# Reshaping an antibody against a transcription-repair coupling factor

An aspartate sits just after a proline on a helix of the target, offering a negative charge beside a nonpolar ring. The target is a Cytophagales transcription-repair coupling factor, or possibly one domain of it, and the binder is an antibody Fv. All structures and binding outcomes here come from computation, not experiment.

Target: MANLKKGFVHTVFFWLKDKTNEADHKALHAGLLELSKIDLIQTAYVGLPADTNRAVIDSSYQFSITFVFDTPEQQAAYQTDPDHLAFVEKCSHLWEKVVVYDAES

Starting binder: VH: EVQLVQSGAEVKKPGESLKISCKGSGYNFNFLFIGWVRQMPGKGLEWMGLIFDAIDTIEYSPSFQGQVTISADKSITTAYLQWSSLKASDTAMYYCARQPYPGKLYYASWGQGTLVTVSS VL: DIVMTQTPLSSPVTLGQPASISCRSSQSLLTSLGTTYLSWLQQRPGQPPRLLIYEASNRASGVPDRFSGSGAGTDFTLKISRVEAEDVGVYYCMQSFQLPYTFGGGTKVEIK

Predicted complex (target, then binder):
């Protein structure tokens, strides 16, 4: 039997506009930590590229998040949660690119 | 300082189409986060919907879903509200509003309004 | 949808006297992050709405300190400590906690 829970896994990678700006780095990190506290999220990871180096590893991003929801409906509610909208309004000018991967089990 | 300038008053007949605009100026806009609000003559405020182009989101109040189309042209910092076929009951003042402060979900900036009159 | 209920519908006030406006939401507007998504707007006759109070209690830029907001959860109050002639108009509460955003029905403040 698999040990994995059923759920909806929302993963996002962020590339900063100015990778050398320490204040921008701190602001996005703080924003993502606050974002991770939204009640709809069952499990949250906020991270930086790990110290790993293989050809298949893309470590060019500055931040990643992985948020697990119990249902697709909870992920949909998260998208319009006021704290999520506030985070995007506050922080979206910091990044040049985001990549989103959504997966269901 | 953020300013929202709406297109001028419109007098229309039932069945005609209409597209009204809301142009933002002031701060450097990296994205649009614009809400539309209707006020029927002598009545209160009704939230119609919003566009938040940073996350490719357009949301409508259930009362307005399918009745209007909200859109934007980011290159000229302009949001639009449009009808494909106006009704006499669409006669109202229409406001656009924006959330100009980071992380704050409130309408601090309001357009001057666009009066739409639909009559036979 | 979150229903916003304002009372009174009309508040005639003697010039220089206080006014108090109540707003009740059908559910809490407070998030786990501690933000309360409740605003107060003023609409003077013939003018667009103007933001007075955000996050239940914070005065918007340029709003006189005779305006104050209070409340938590579902019960909110806007107070005008001394009503001036320029305060005549309709006041609305608005929630931005959940889409669709909704307004209260409005409270008309007028000089008697």
């Amino acid at each position: 039997m698999a040990n994995l829970k059923k759920g909806f896994v929302h993963t996002v990678f962020f590339w900063l506009k100015d990778k050398t700006n320490e204040a921008d780095h701190k602001a996005l990190h703080a924003g993502l930590l606050e974002l991770s506290k939204i009640d709809l999220i069952q499990t949250a990871y906020v991270g930086l590229p790990a110290d790993t180096n293989r050809a298949v590893i893309d470590s060019s991003y500055q931040f990643s998040i992985t948020f697990v929801f119990d249902t697709p409906e909870q992920q949909a509610a998260y998208q319009t949660d006021p704290d999520h909208l506030a985070f995007v309004e506050k922080c979206s000018h910091l990044w040049e690119k985001v990549v989103v991967y959504d997966a269901e089990s | 300082e953020v300013q929202l300038v709406q297109s001028g008053a419109e007098v229309k007949k039932p069945g005609e189409s209409l597209k009204i605009s809301c142009k933002g100026s002031g701060y450097n806009f990296n994205f649009l986060f614009i809400g539309w609000v209707r006020q029927m003559p002598g009545k209160g405020l009704e939230w119609m919907g919003l566009i938040f182009d940073a996350i490719d989101t357009i949301e409508y109040s259930p009362s307005f879903q399918g009745q209007v189309t909200i859109s934007a042209d980011k290159s000229i910092t302009t949001a639009y509200l449009q009808w494909s076929s106006l009704k006499a009951s669409d006669t109202a003042m229409y406001y656009c509003a924006r959330q100009p402060y980071p992380g704050k979900l409130y309408y601090a900036s309001w357009g001057q309004g666009t009066l739409v009159t639909v009559s036979s | 949808d979150i229903v916003m209920t304002q009372t009174p519908l009309s508040s005639p006030v003697t010039l220089g006297q206080p006014a108090s406006i109540s707003c009740r939401s059908s559910q809490s507007l407070l998030t786990s992050l501690g933000t309360t998504y409740l605003s107060w707007l003023q609409q003077r006759p013939g003018q667009p709405p103007r933001l007075l109070i955000y996050e239940a209690s914070n005065r918007a830029s340029g709003v006189p300190d005779r305006f104050s907001g209070s409340g938590a959860g579902t019960d909110f109050t806007l107070k005008i400590s001394r009503v001036e002639a320029e305060d005549v108009g309709v006041y609305y509460c608005m929630q931005s906690f959940q889409l669709p955003y909704t307004f209260g029905g409005g409270t008309k403040v007028e000089i008697k």

H: and L: mark the binder's heavy and light chains, and unprefixed residues belong to the target. Numbering is sequential along each chain.

## Variant 1

H:F31N replaces a CDR-H1 phenylalanine that rests against E89. Its status: predicted affinity improves over the starting design, and the replacement is kept.

The asparagine hydrogen-bonds to S92, and neighboring H:N30 now touches the target's histidine H93. A small amide probably suits this polar patch better than a hydrophobic ring.

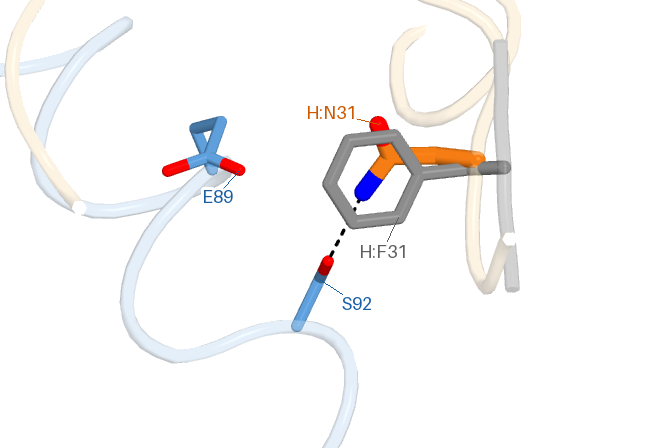
H:F31N beside E89 and S92, with the old side chain gray, the new one orange and target residues blue. Throughout, dashed lines are the polar contacts of just the one model drawn; the text follows the consensus of the predictions, so the two can differ.

## Variant 2

H:N30S/H:P100R/L:L99N changes residues that respectively touch H93, graze E89 and lie against T80. If the binder takes these on, its engagement will likely be impaired, so variant 1 remains the best design so far.

The arginine forms a salt bridge with E89, but the other two positions lose their contacts, which may outweigh the new charge pair.

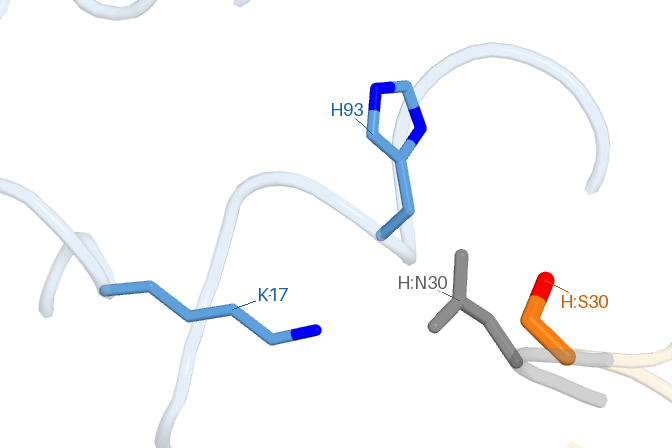
H:N30S with K17 and H93.

## Variant 3

L:L33K/L:L99I replaces a CDR-L1 leucine nestled among E34, K37, I38 and D83, and the CDR-L3 leucine on T80. What the pair does, basically, is sharply reduce predicted binding, and it is dropped.

The binder can no longer be placed reliably. Lysine may fit poorly because it brings a charge next to nonpolar I38 and positive K37.

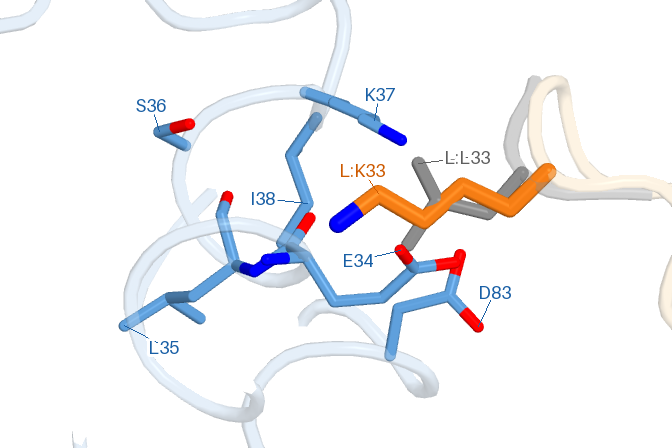
L:L33K overlaid on the earlier pose, near E34, K37, I38 and D83.

## Variant 4

L:L33I/L:Y37V/L:Y101T alters the same CDR-L1 leucine, a tyrosine that touches P82 and hydrogen-bonds to D83, and another that brushes L85. Introducing these greatly lowers predicted affinity, so variant 1 stands.

No dependable bound arrangement emerges. Valine cannot supply the hydrogen bond to D83, one plausible cause among several.

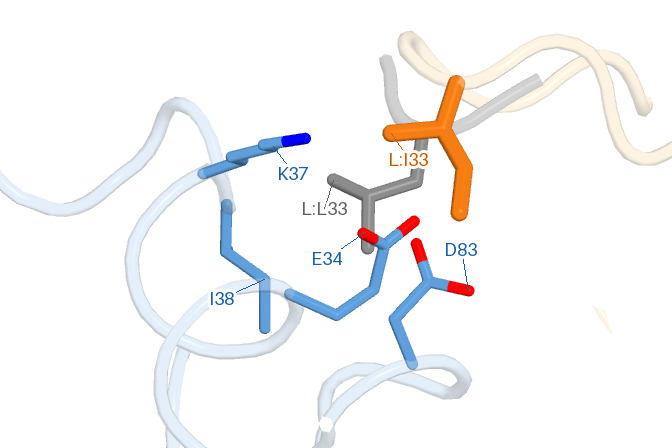
L:L33I overlaid on the earlier pose, near E34, K37, I38 and D83.

## Variant 5

L:S32R/L:Y37F replaces a serine bonded to the D39 backbone and the tyrosine bonded to D83. Expected affinity, with the best design so far as reference, decreases steeply, and neither is kept.

The new contacts are uncertain. Phenylalanine lacks the hydroxyl that D83 accepts a bond from, while arginine may crowd the D39 loop.

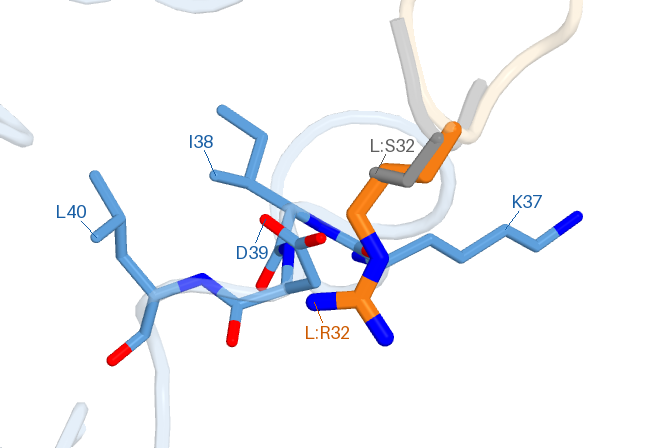
L:S32R overlaid on the earlier pose, near K37, I38, D39 and L40.

## Variant 6

L:L33K/L:Y37G changes the leucine against I38 and the tyrosine against P82, both of which also touch D83. The pair's status: predicted affinity is greatly diminished versus variant 1, which stays.

The modelled complex is again unreliable. Losing the ring and charging the leucine position probably strips away much of the packing around D83.

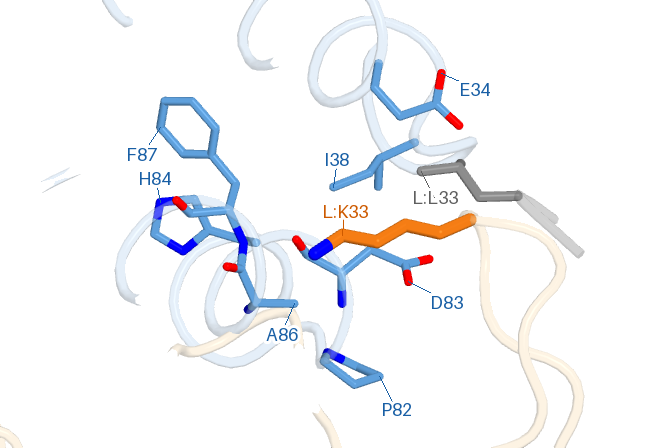
L:L33K overlaid on the earlier pose, near E34, I38, P82 and D83.

## Variant 7

H:G103E/L:Y37F replaces a CDR-H3 glycine whose backbone bonds to E89 and removes the tyrosine hydroxyl facing D83. If the binder takes on both, its engagement will likely be severely impaired, so they are set aside.

There is no trustworthy structure to inspect. Glutamate could repel E89, though the missing hydroxyl, shared with variant 5, is also suspect.

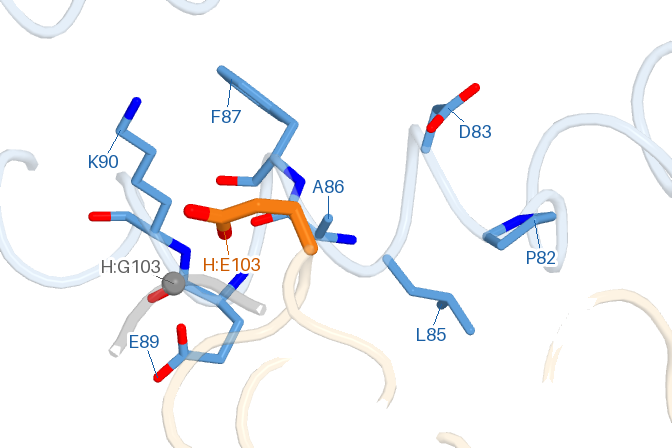
H:G103E overlaid on the earlier pose, near L85, A86, E89 and K90.

## Variant 8

L:T31S/L:L99Y changes a CDR-L1 threonine that touches and hydrogen-bonds to D83, plus the leucine on T80. What this does is boost predicted binding substantially, making it the best design so far.

Serine keeps the D83 bond, and tyrosine reaches both T80 and L85. The L:L33 backbone gains a bond to D83, while H:Y101 meets E89 and K90. Shedding threonine's methyl may let the loop settle closer, but neither replacement is tested alone.

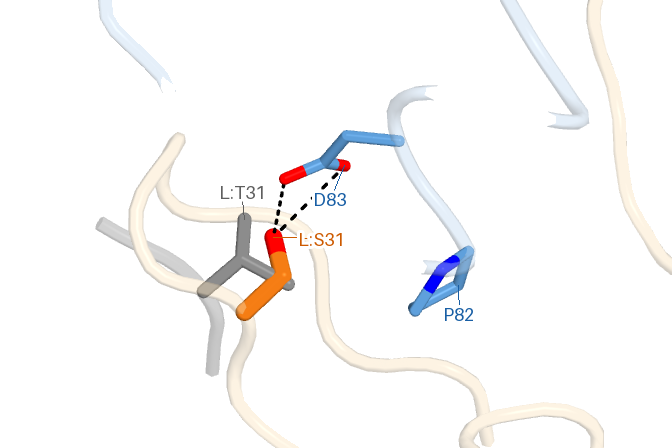
L:T31S with P82 and D83.

## Variant 9

L:T35V/L:Y101K alters residues that only skim D83 and L85, respectively. Introducing them lowers modelled affinity far below that of variant 8, and both are discarded.

Valine still skims D83, and lysine finds no stable partner. Although H:Q99 gains a bond to E89, CDR-H1 loses contacts with E89, S92 and H93. Such distant effects suggest that the replaced residues help position the binder.

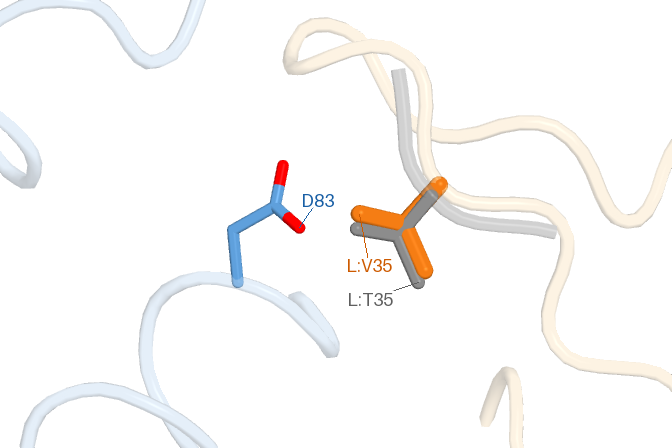
L:T35V with D83.

## Variant 10

H:N30D/H:P102G/L:S96Y changes the asparagine on H93, a CDR-H3 proline on K90 and a CDR-L3 serine grazing P82. Predicted affinity increases relative to variant 8, and all three carry forward.

Aspartate keeps H93 and adds a salt bridge to K17, while the glycine and tyrosine make only glancing contact. H:R98 now pairs with E89, and H:Y101 trades K90 and H93 for P82 and L85. Glycine's flexibility may allow that ring to reach a more hydrophobic surface.

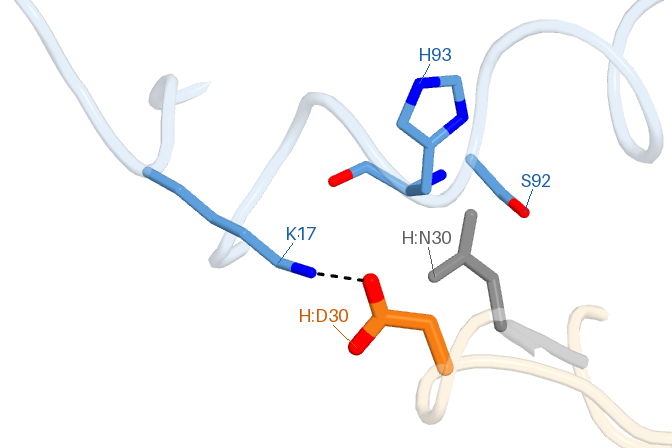
H:N30D with K17, S92 and H93, the old binder overlaid on the new pose.

## Variant 11

H:D30E lengthens the acidic side chain that pairs with K17 and touches H93. Its status: computed affinity is roughly retained, so variant 10 remains the best design so far.

Glutamate keeps the salt bridge but leaves H93, suggesting that this histidine contact contributes little.

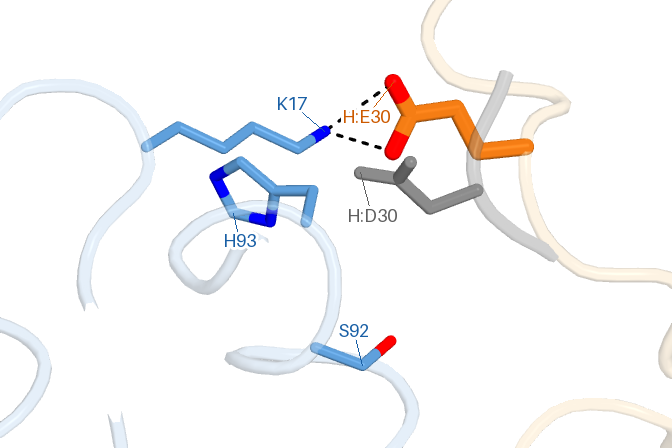
H:D30E with K17, S92 and H93.

## Variant 12

H:D30P/L:Y99L replaces that same aspartate and returns the tyrosine, now resting only on T80, to leucine. If the binder takes on this pair, its engagement will likely be enhanced, and it becomes the best design so far.

Proline has no lasting target contact, and leucine still touches T80. The contacts do not explain the gain, though proline might steady CDR-H1.

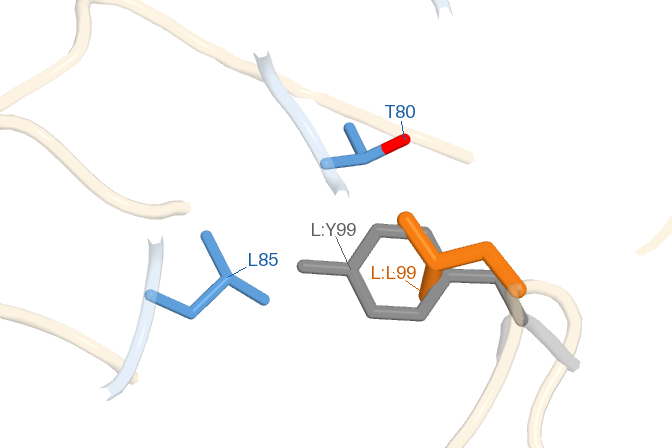
L:Y99L with T80 and L85.

## Variant 13

H:G102Y/H:K104W puts aromatic rings into CDR-H3, where glycine brushes A86 and K90 and lysine lies against K90. What this does is reduce expected binding, so variant 12 stays.

Tyrosine contacts K90 and H:F33 gains L85, but tryptophan finds no steady partner. The added bulk may restrict the loop for little return.

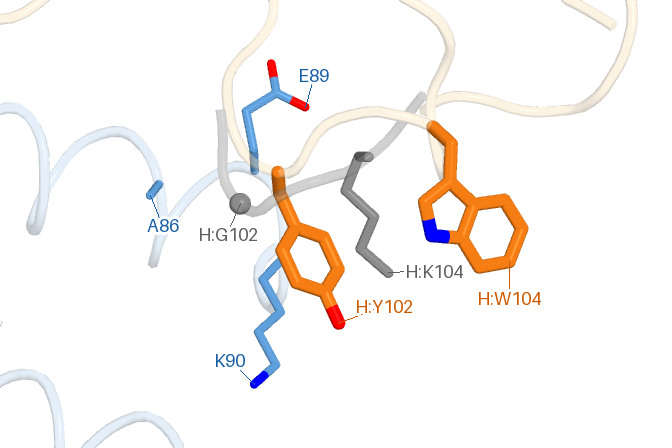
H:G102Y/H:K104W with A86, E89 and K90.

## Variant 14

H:Y101R/L:L33P replaces the tyrosine spanning P82, L85, A86 and E89, and the leucine among E34, K37, I38 and D83. Introducing the pair lowers predicted affinity drastically, and it is dropped.

Arginine merely grazes E89. Proline loses E34 and I38 and has no backbone NH to offer D83. Other CDR-H3 contacts with E89 appear, but the H:R98 salt bridge and the bond from L:Y37 to the P82 backbone vanish. Lost packing in both loops probably contributes.

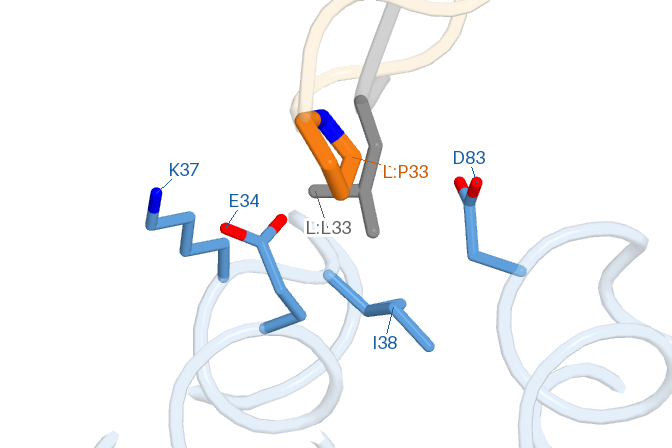
L:L33P with E34, K37, I38 and D83.

## Variant 15

L:T35L/L:Y96F replaces hydroxyl-bearing residues in light contact with D83 and P82, respectively. Modelled affinity, with variant 12 as reference, decreases sharply, so neither is kept.

Both new residues remain marginal contacts, yet CDR-H3 rearranges. H:Y101 leaves P82 and L85 and H:R98 releases E89, while H:L105 meets P82 and the loop's backbone bonds to E89. The replaced side chains may support CDR-H3 indirectly.

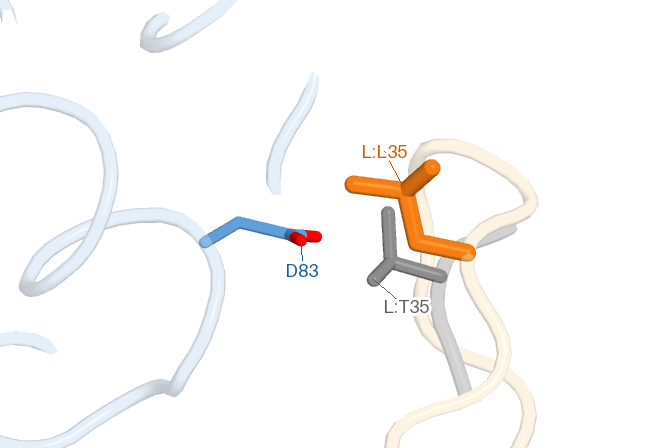
L:T35L with D83.

## The resulting design

Variant 12 is the overall best, with predicted binding far stronger than the start's. It carries H:N30P/H:F31N/H:P102G/L:T31S/L:S96Y.

Final binder: VH: EVQLVQSGAEVKKPGESLKISCKGSGYNFPNLFIGWVRQMPGKGLEWMGLIFDAIDTIEYSPSFQGQVTISADKSITTAYLQWSSLKASDTAMYYCARQPYGGKLYYASWGQGTLVTVSS VL: DIVMTQTPLSSPVTLGQPASISCRSSQSLLSSLGTTYLSWLQQRPGQPPRLLIYEASNRASGVPDRFSGSGAGTDFTLKISRVEAEDVGVYYCMQYFQLPYTFGGGTKVEIK

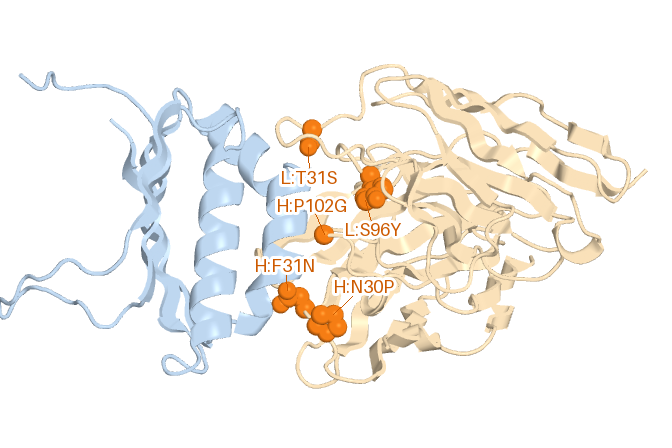
The final complex, with the target pale blue, the binder pale orange and side chains that differ from the start as orange spheres.

## What this target wants

Around P82 and D83, the predictions favor neutral hydrogen-bond donors with close packing: a small hydroxyl at L:S31, a tyrosine at L:Y37 and a leucine at L:L33, whose backbone also bonds to D83. Small, polar L:S32 meets D39, while hydrophobic L:F97 and L:L99 cover P82 and T80.

Along L85 to S92, they favor aromatic or aliphatic packing from H:Y101, H:F33, H:F52 and H:I55, a positive H:R98 opposite E89, and a small amide at H:N31 for S92. The salt bridge to K17 appears dispensable.

They disfavor replacing L:L33 or L:Y37, placing large rings at both H:G102 and H:K104, and charging H:Y101 or H:G103. Variants that remove hydroxyls from L:T35, L:Y96 or L:Y101 also fare poorly, although these residues hardly reach the target. All these cautions come from combined replacements, so each position's share remains an inference.